# An antibody Fv against a PAAR motif protein

A lysine set between a proline and a cysteine marks one loop of this site on a PAAR motif protein from Burkholderiaceae. The site also offers exposed backbone, an aspartate and several hydrophobic side chains.

The target sequence, possibly one domain of the protein: MRDISGRDVAREGDTTDHGGTVTEGASDYTQLGIPVALDGHLVECPKCGGTYPIIATGSMTHKGKRVAYLGDKTACGAVLMRRV

The starting Fv: VH: QVQLQESGPGLVKPSQTLSLTCSFSGFSSPLSNMDAGWIRQPSGKGLEWLAHINDDDDKYYNPSLKSRLTISKDTSKNQVSLKITSVTAADTAVYFCARIIGLPLALESWGQGTLVTVSS VL: DIQMTQSTSSLSASVGDRVTITCRASQSIGNYFNWYQQKPGKAVKLLIYWAYFLQSGVPSRFSGSGSGTDYTLTISSLQQEDFATYFCQQSYGNSSTFGQGTKLEIK

Modelled complex:
């Protein structure tokens, strides 16, 4: 599940460059059994001391919400990354 | 929960420098993001953005006031400061500090404000 | 400089009413648009950011909509605690500006 630029979808459990974690995903839209993250899904951020939504900018949608991809940012400016 | 508190002089005479300090508290770990801004409100008036400073120490000022404003931060003390030089009665206001959400630059959490009166 | 205009300075409403407050930007600002609530003696409270995201701890009866130059704050069923002054803010430019405020009063 990649966008036109070749970026893979973000998922619940993925990390950020702030050391954060994506805590939400669409239970009805999965990649390898893991819920795909959408615009507005929440990310805990230890650097910023709060929980911030994903700002998804891609054109792909799921039930009217934009699908999030790796490289997308949260409201606090953190960049979504694959969990290692 | 992050909390902010302004500290200021209360009363300042015209032509003096107004110095304000915003103290951050409520972190369970060392503060790692101190994006912050200053806003003022004269009595019965609207909100006026003054300045903000980001985590990278970049500084942004209200262009109508820029020559009189200095924003700075001290991460060792969890403080952000604002100085306003050459004050006049027009600088009488309640002064707020606020924490900024980086990407949208929204004022996530505000202090309760401190009144500064400029009077001879 | 980007001007933010709240055309209504005061609005009267009753508990239970659906209330809309509007704000217009002098140019397109995308989603760099936020709503705040101010009550006497209380800290100013962020309600909505990025035009439509609800701030944590804000009741779901608040919602934001709009794009480009025209933005709306909606309170779906007004509560006693919602009587306050509401400010919009643009955060698109190098300097931020606020609307003049809309005071929501008991009818």

All structures and changes in binding described here come from computation, not experiment. Residues are numbered sequentially along each chain rather than by an antibody scheme. Each mutant is compared with the parent, meaning the best design so far.

## The heavy loops and light CDR-L2

Heavy N33F with heavy I101V is predicted to bind much more weakly. In the parent, heavy N33 in CDR-H1 rests against target K47, and heavy I101 in CDR-H3 touches target Y52 and A75. The mutant has no reliable pose, so the added ring and the shortened side chain both remain suspects.

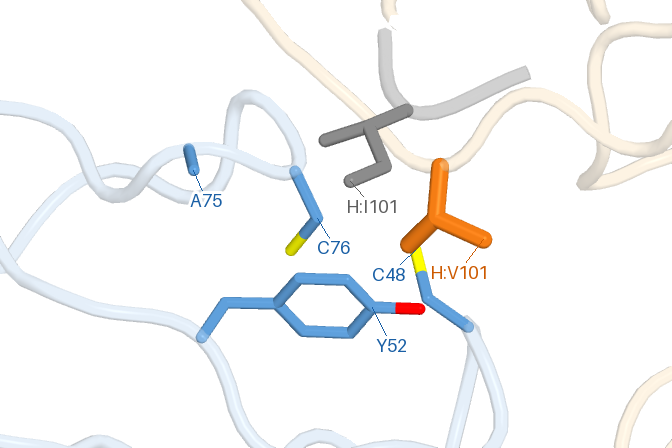
Heavy I101V overlaid on the parent's pose, with the old side chain gray, the new one orange and target C48, Y52, A75 and C76 blue. Each close-up shows one of several predicted models, with close polar atoms joined by dashes; the description keeps to bonds found in a majority of the models.

With heavy L103F and L107F, the Fv is expected to be a far weaker binder. Heavy L103 lies against target I55, K73, A75 and G77 and forms a backbone hydrogen bond with A75, while heavy L107 has no stable contact. Phenylalanine may crowd CDR-H3, but the mutant cannot be placed confidently enough to tell.

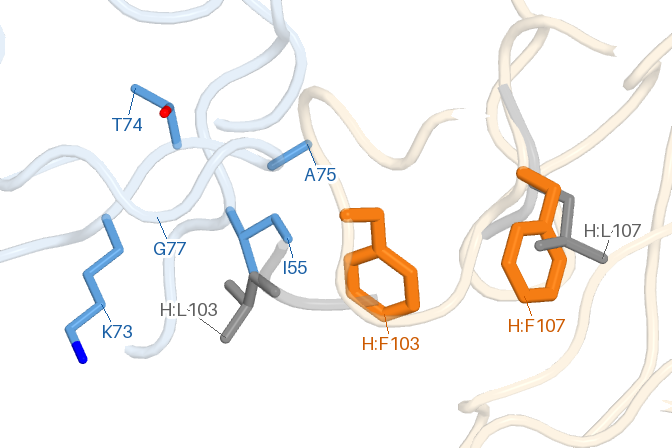
Heavy L103F and L107F overlaid on the parent's pose, with target I55, K73, A75 and G77.

Combining heavy N33L and light F53I gives a mutant predicted to bind much more weakly. It gives up an amide beside target K47 and a CDR-L2 ring that covers target G40, P53 and I55. Flat rings suit glycine and proline surfaces, though no dependable pose shows which loss matters.

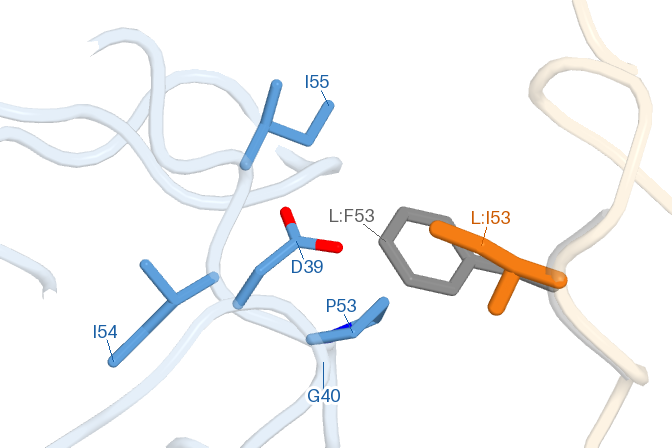
Light F53I overlaid on the parent's pose, near target G40, P53 and I55.

## The heavy-chain periphery and CDR-H3

Heavy D56K in CDR-H2 and heavy L105R in CDR-H3 are together expected to make a much stronger binder. Neither position contacts the target steadily, before or after. Elsewhere, heavy S28 and S29 gain hydrogen bonds to the backbone of target G49 and K47 respectively, and heavy S29 meets target C48. Heavy E108 loses its hydrogen bond to target Y52. The added positive charge may shift the loops or improve long-range attraction, but no direct contact accounts for it. Both replacements carry forward.

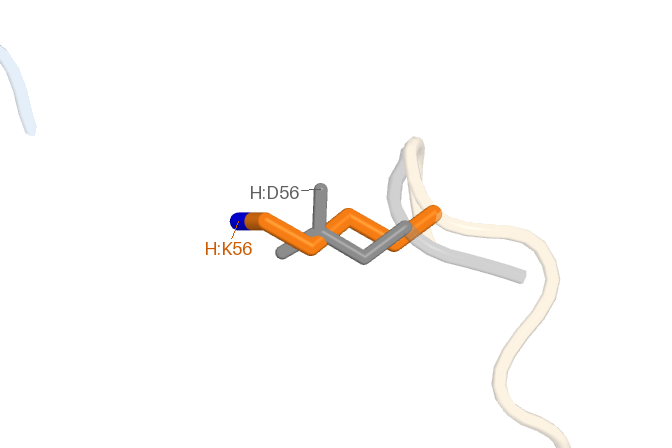
Heavy D56K, with no target residue close enough to draw.

The mutant carrying heavy I101L and L103M is predicted to bind more tightly. Heavy L101 keeps target Y52 but leaves target A75, which light Y49 now touches. Heavy M103 preserves the contacts with target I55, K73 and A75, including the backbone bond. The gain may reflect rearranged hydrophobic packing, and this mutant becomes the parent.

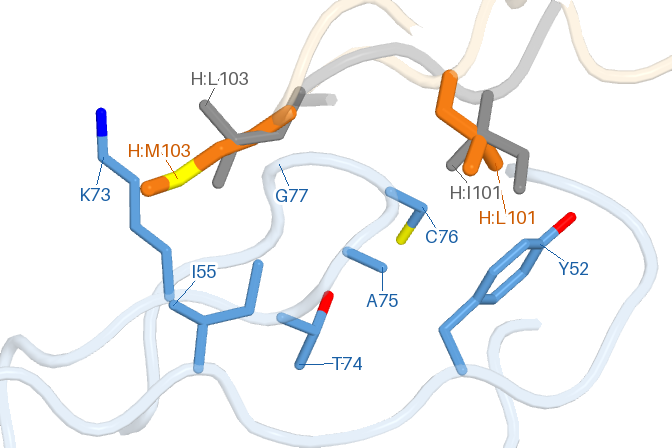
Heavy I101L and L103M with target Y52, I55, K73 and A75.

## Polar contacts at target K47, C48 and D39

Heavy D55S plus light G93D is expected to be a much weaker binder. In this parent, heavy D55 in CDR-H2 forms a salt bridge with target K47, whereas light G93 in CDR-L3 makes no steady contact. Serine cannot supply that charge, a plausible cost, although the mutant's pose is unresolved.

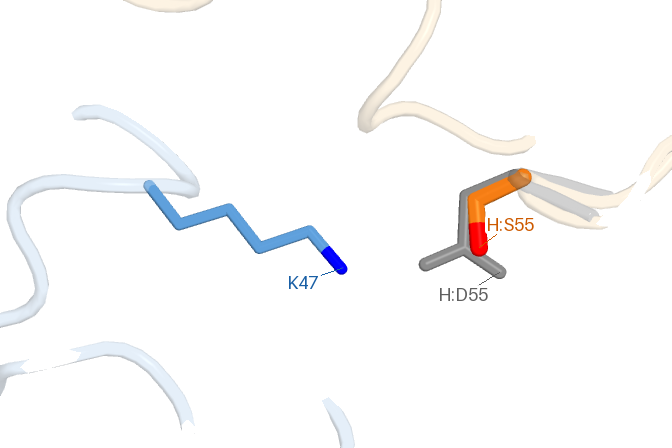
Heavy D55S overlaid on the parent's pose, beside target K47.

Heavy N33E paired with light Y52P is predicted to bind far more weakly. Heavy N33 touches target K47 and hydrogen-bonds to its backbone, while light Y52 in CDR-L2 touches and hydrogen-bonds to target D39. No convincing pose emerges. Glutamate lacks asparagine's donor group and proline lacks tyrosine's hydroxyl, so either replacement could break a bond.

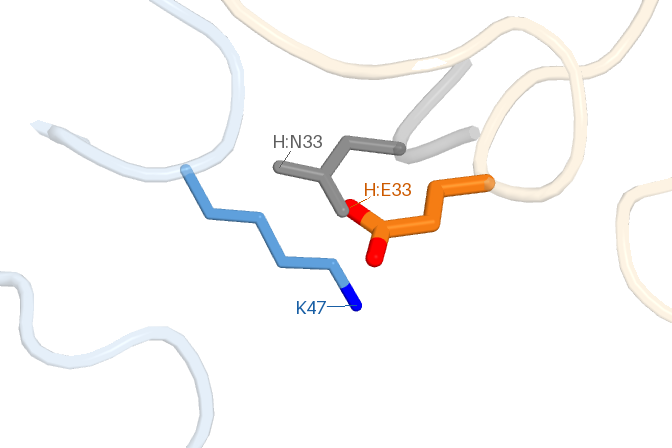
Heavy N33E beside target K47.

A much weaker binder is expected from heavy R99W with light F53Q. The parent's heavy R99 in CDR-H3 hydrogen-bonds to the backbone of target C48, and light F53 lies over target G40 and P53. Tryptophan may miss that bond and glutamine may pack poorly, but the mutant's placement is too uncertain to show either.

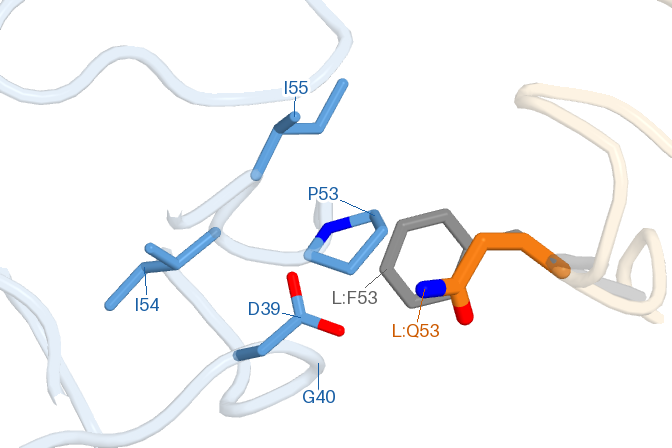
Light F53Q overlaid on the parent's pose, near target G40, P53 and I55.

## The target A75 patch and the flanking loops

Heavy L101I with heavy M103G is predicted to bind more weakly. Isoleucine regains target A75 while keeping target Y52. Glycine retains the backbone bond but loses the packing against target I55, K73 and A75, and light Y49 also loses that alanine. This suggests that the side chain at heavy 103 adds something the backbone bond cannot supply.

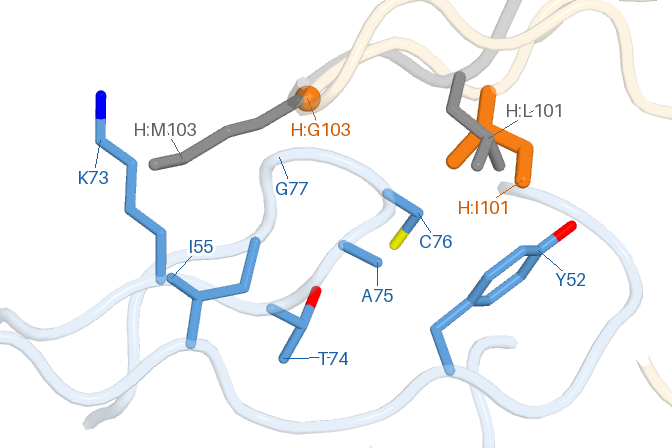
Heavy L101I and M103G with target Y52, I55, K73 and A75.

Together, heavy S28N and light Y52F are expected to give a far weaker binder. Heavy S28 only grazes target G49 in this parent, whereas asparagine sits against it and hydrogen-bonds to its backbone. Light F52, however, loses steady contact with target D39. The missing hydroxyl is the likelier cause, though neither replacement is tested alone.

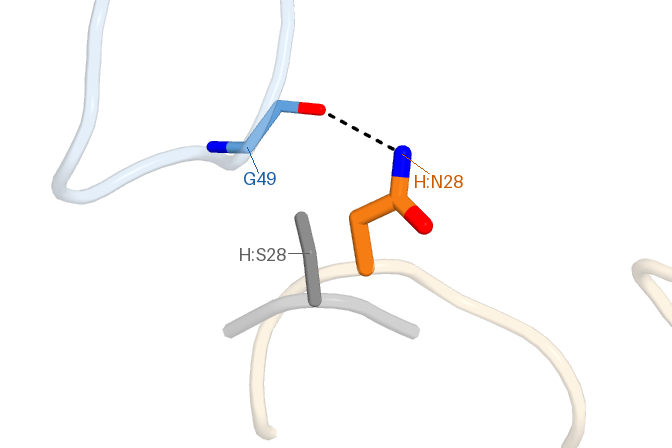
Heavy S28N beside target G49.

Heavy M103L with light Y52K is predicted to bind about as tightly as the parent. Leucine keeps methionine's contacts, and heavy L101 adds target A75 and C76. Light K52 forms a salt bridge with target D39 in place of tyrosine's hydrogen bond, suggesting that either polar partner can serve. The parent is retained.

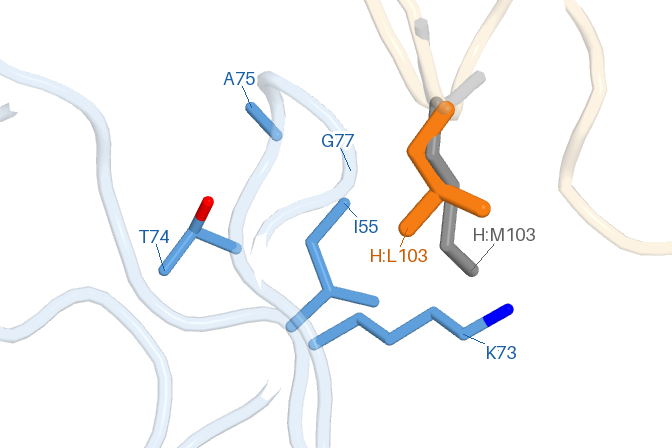
Heavy M103L with target I55, K73, A75 and G77.

Heavy M103L with heavy P104V is expected to be a stronger binder. Heavy L103 loses target I55 but keeps target K73, A75 and the backbone bond. Where proline only brushes target A75, heavy V104 packs against it and adds a second backbone hydrogen bond. Valine has the backbone NH that proline lacks, which probably explains the gain, since M103L brings no evident benefit in the previous pairing. Both replacements enter the parent.

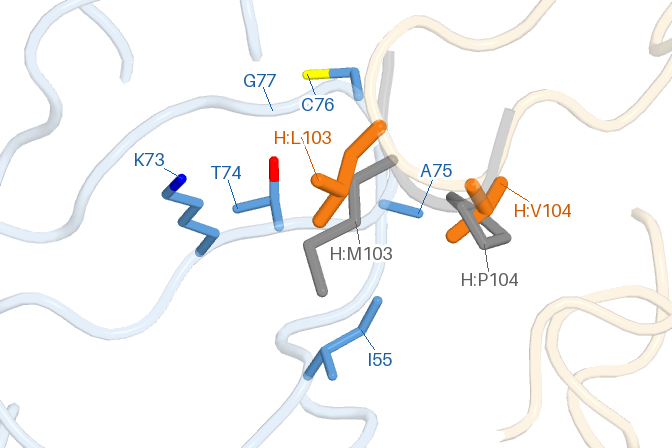
Heavy M103L and P104V with target I55, K73, A75 and C76.

With heavy G102Y and V104L, the Fv is predicted to bind much more weakly. Heavy G102 skims target A75 and C76, while tyrosine presses against target C76 and G77. Heavy L104 and light F53 both reach target I55. However, heavy 104 loses its backbone bond to target A75, and heavy D55 loses its salt bridge. The extra bulk may displace the binder enough to outweigh the new packing.

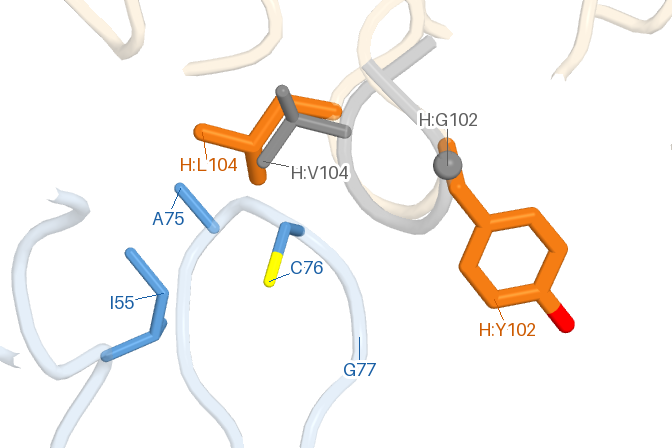
Heavy G102Y and V104L with target I55, A75, C76 and G77.

## Around target K47, C48 and P53

Heavy R99F plus heavy G102M is expected to be a far weaker binder. Phenylalanine loses the bond to target C48 and only grazes that residue and target Y52, while methionine adds no firm contact. Heavy S28, S29 and N33 also lose bonds to the backbone of target G49, P46 and K47 respectively. Arginine may help hold this network in place, though methionine could also disturb it.

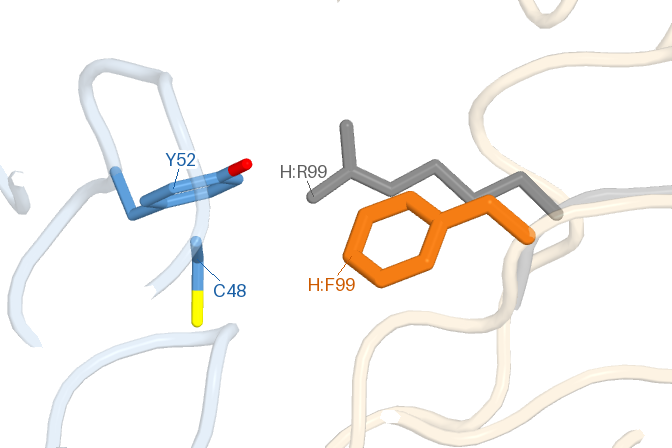
Heavy R99F near target C48 and Y52.

The combination of heavy D55Y and light F53I is predicted to bind much more weakly. It removes both the charge paired with target K47 and the ring over target G40 and P53. No trustworthy pose results, and the two effects cannot be separated.

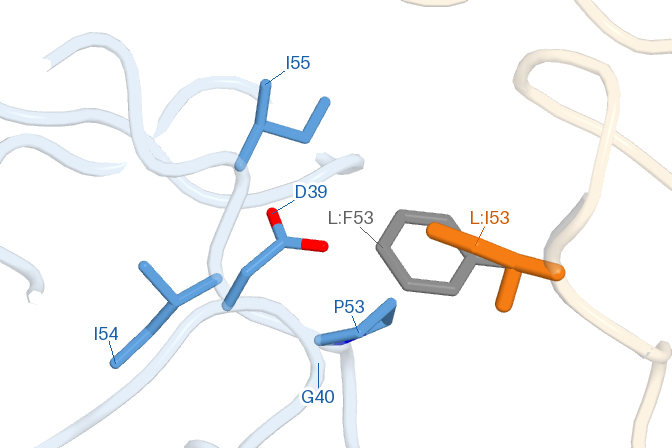
Light F53I overlaid on the parent's pose, near target G40, P53 and I55.

## The whole interface

The best design carries heavy D56K, I101L, P104V and L105R, with heavy 103 back to leucine and the light chain unchanged. It has a confidently modelled interface and is predicted to bind much more tightly than the starting Fv.

Its sequence: VH: QVQLQESGPGLVKPSQTLSLTCSFSGFSSPLSNMDAGWIRQPSGKGLEWLAHINDKDDKYYNPSLKSRLTISKDTSKNQVSLKITSVTAADTAVYFCARILGLVRALESWGQGTLVTVSS VL: DIQMTQSTSSLSASVGDRVTITCRASQSIGNYFNWYQQKPGKAVKLLIYWAYFLQSGVPSRFSGSGSGTDYTLTISSLQQEDFATYFCQQSYGNSSTFGQGTKLEIK

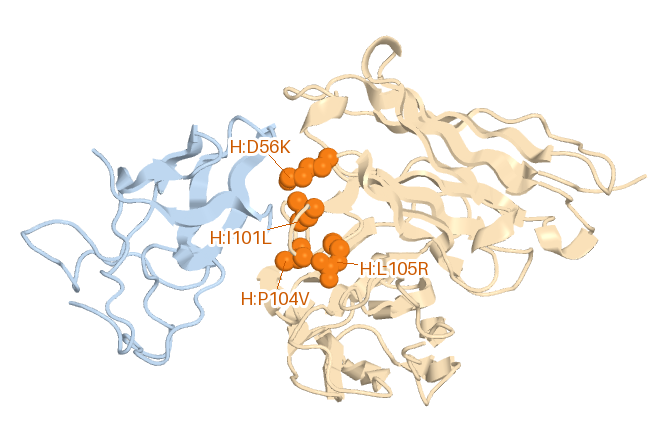
The final complex, with the target pale blue, the binder pale orange and side chains that differ from the start as orange spheres.

The predictions favor a binder that hydrogen-bonds to the target's backbone and packs closely around those bonds. Because the replacements come in pairs, preferences at single positions are inferences. At target A75, the favored arrangement is leucine or methionine at heavy 103 followed by valine at 104, with both backbones engaged. Leucine at heavy 101 covers target Y52, and heavy 102 is best left as glycine.

The target loop from P46 to G49 calls for polar partners: heavy S28, S29, N33 and R99 for its backbone, and heavy D55 for the lysine's charge. Basic residues at heavy 56 and 105 are favored as a pair, despite making no steady contact. Light Y49, W50 and F53 provide aromatic cover for target P53, I55 and G40, while target D39 accepts tyrosine or lysine at light 52.

The predictions disfavor new aromatic bulk in CDR-H3, removing the side chain at heavy 103, losing the ring at light 53, and trading polar bonds for extra packing.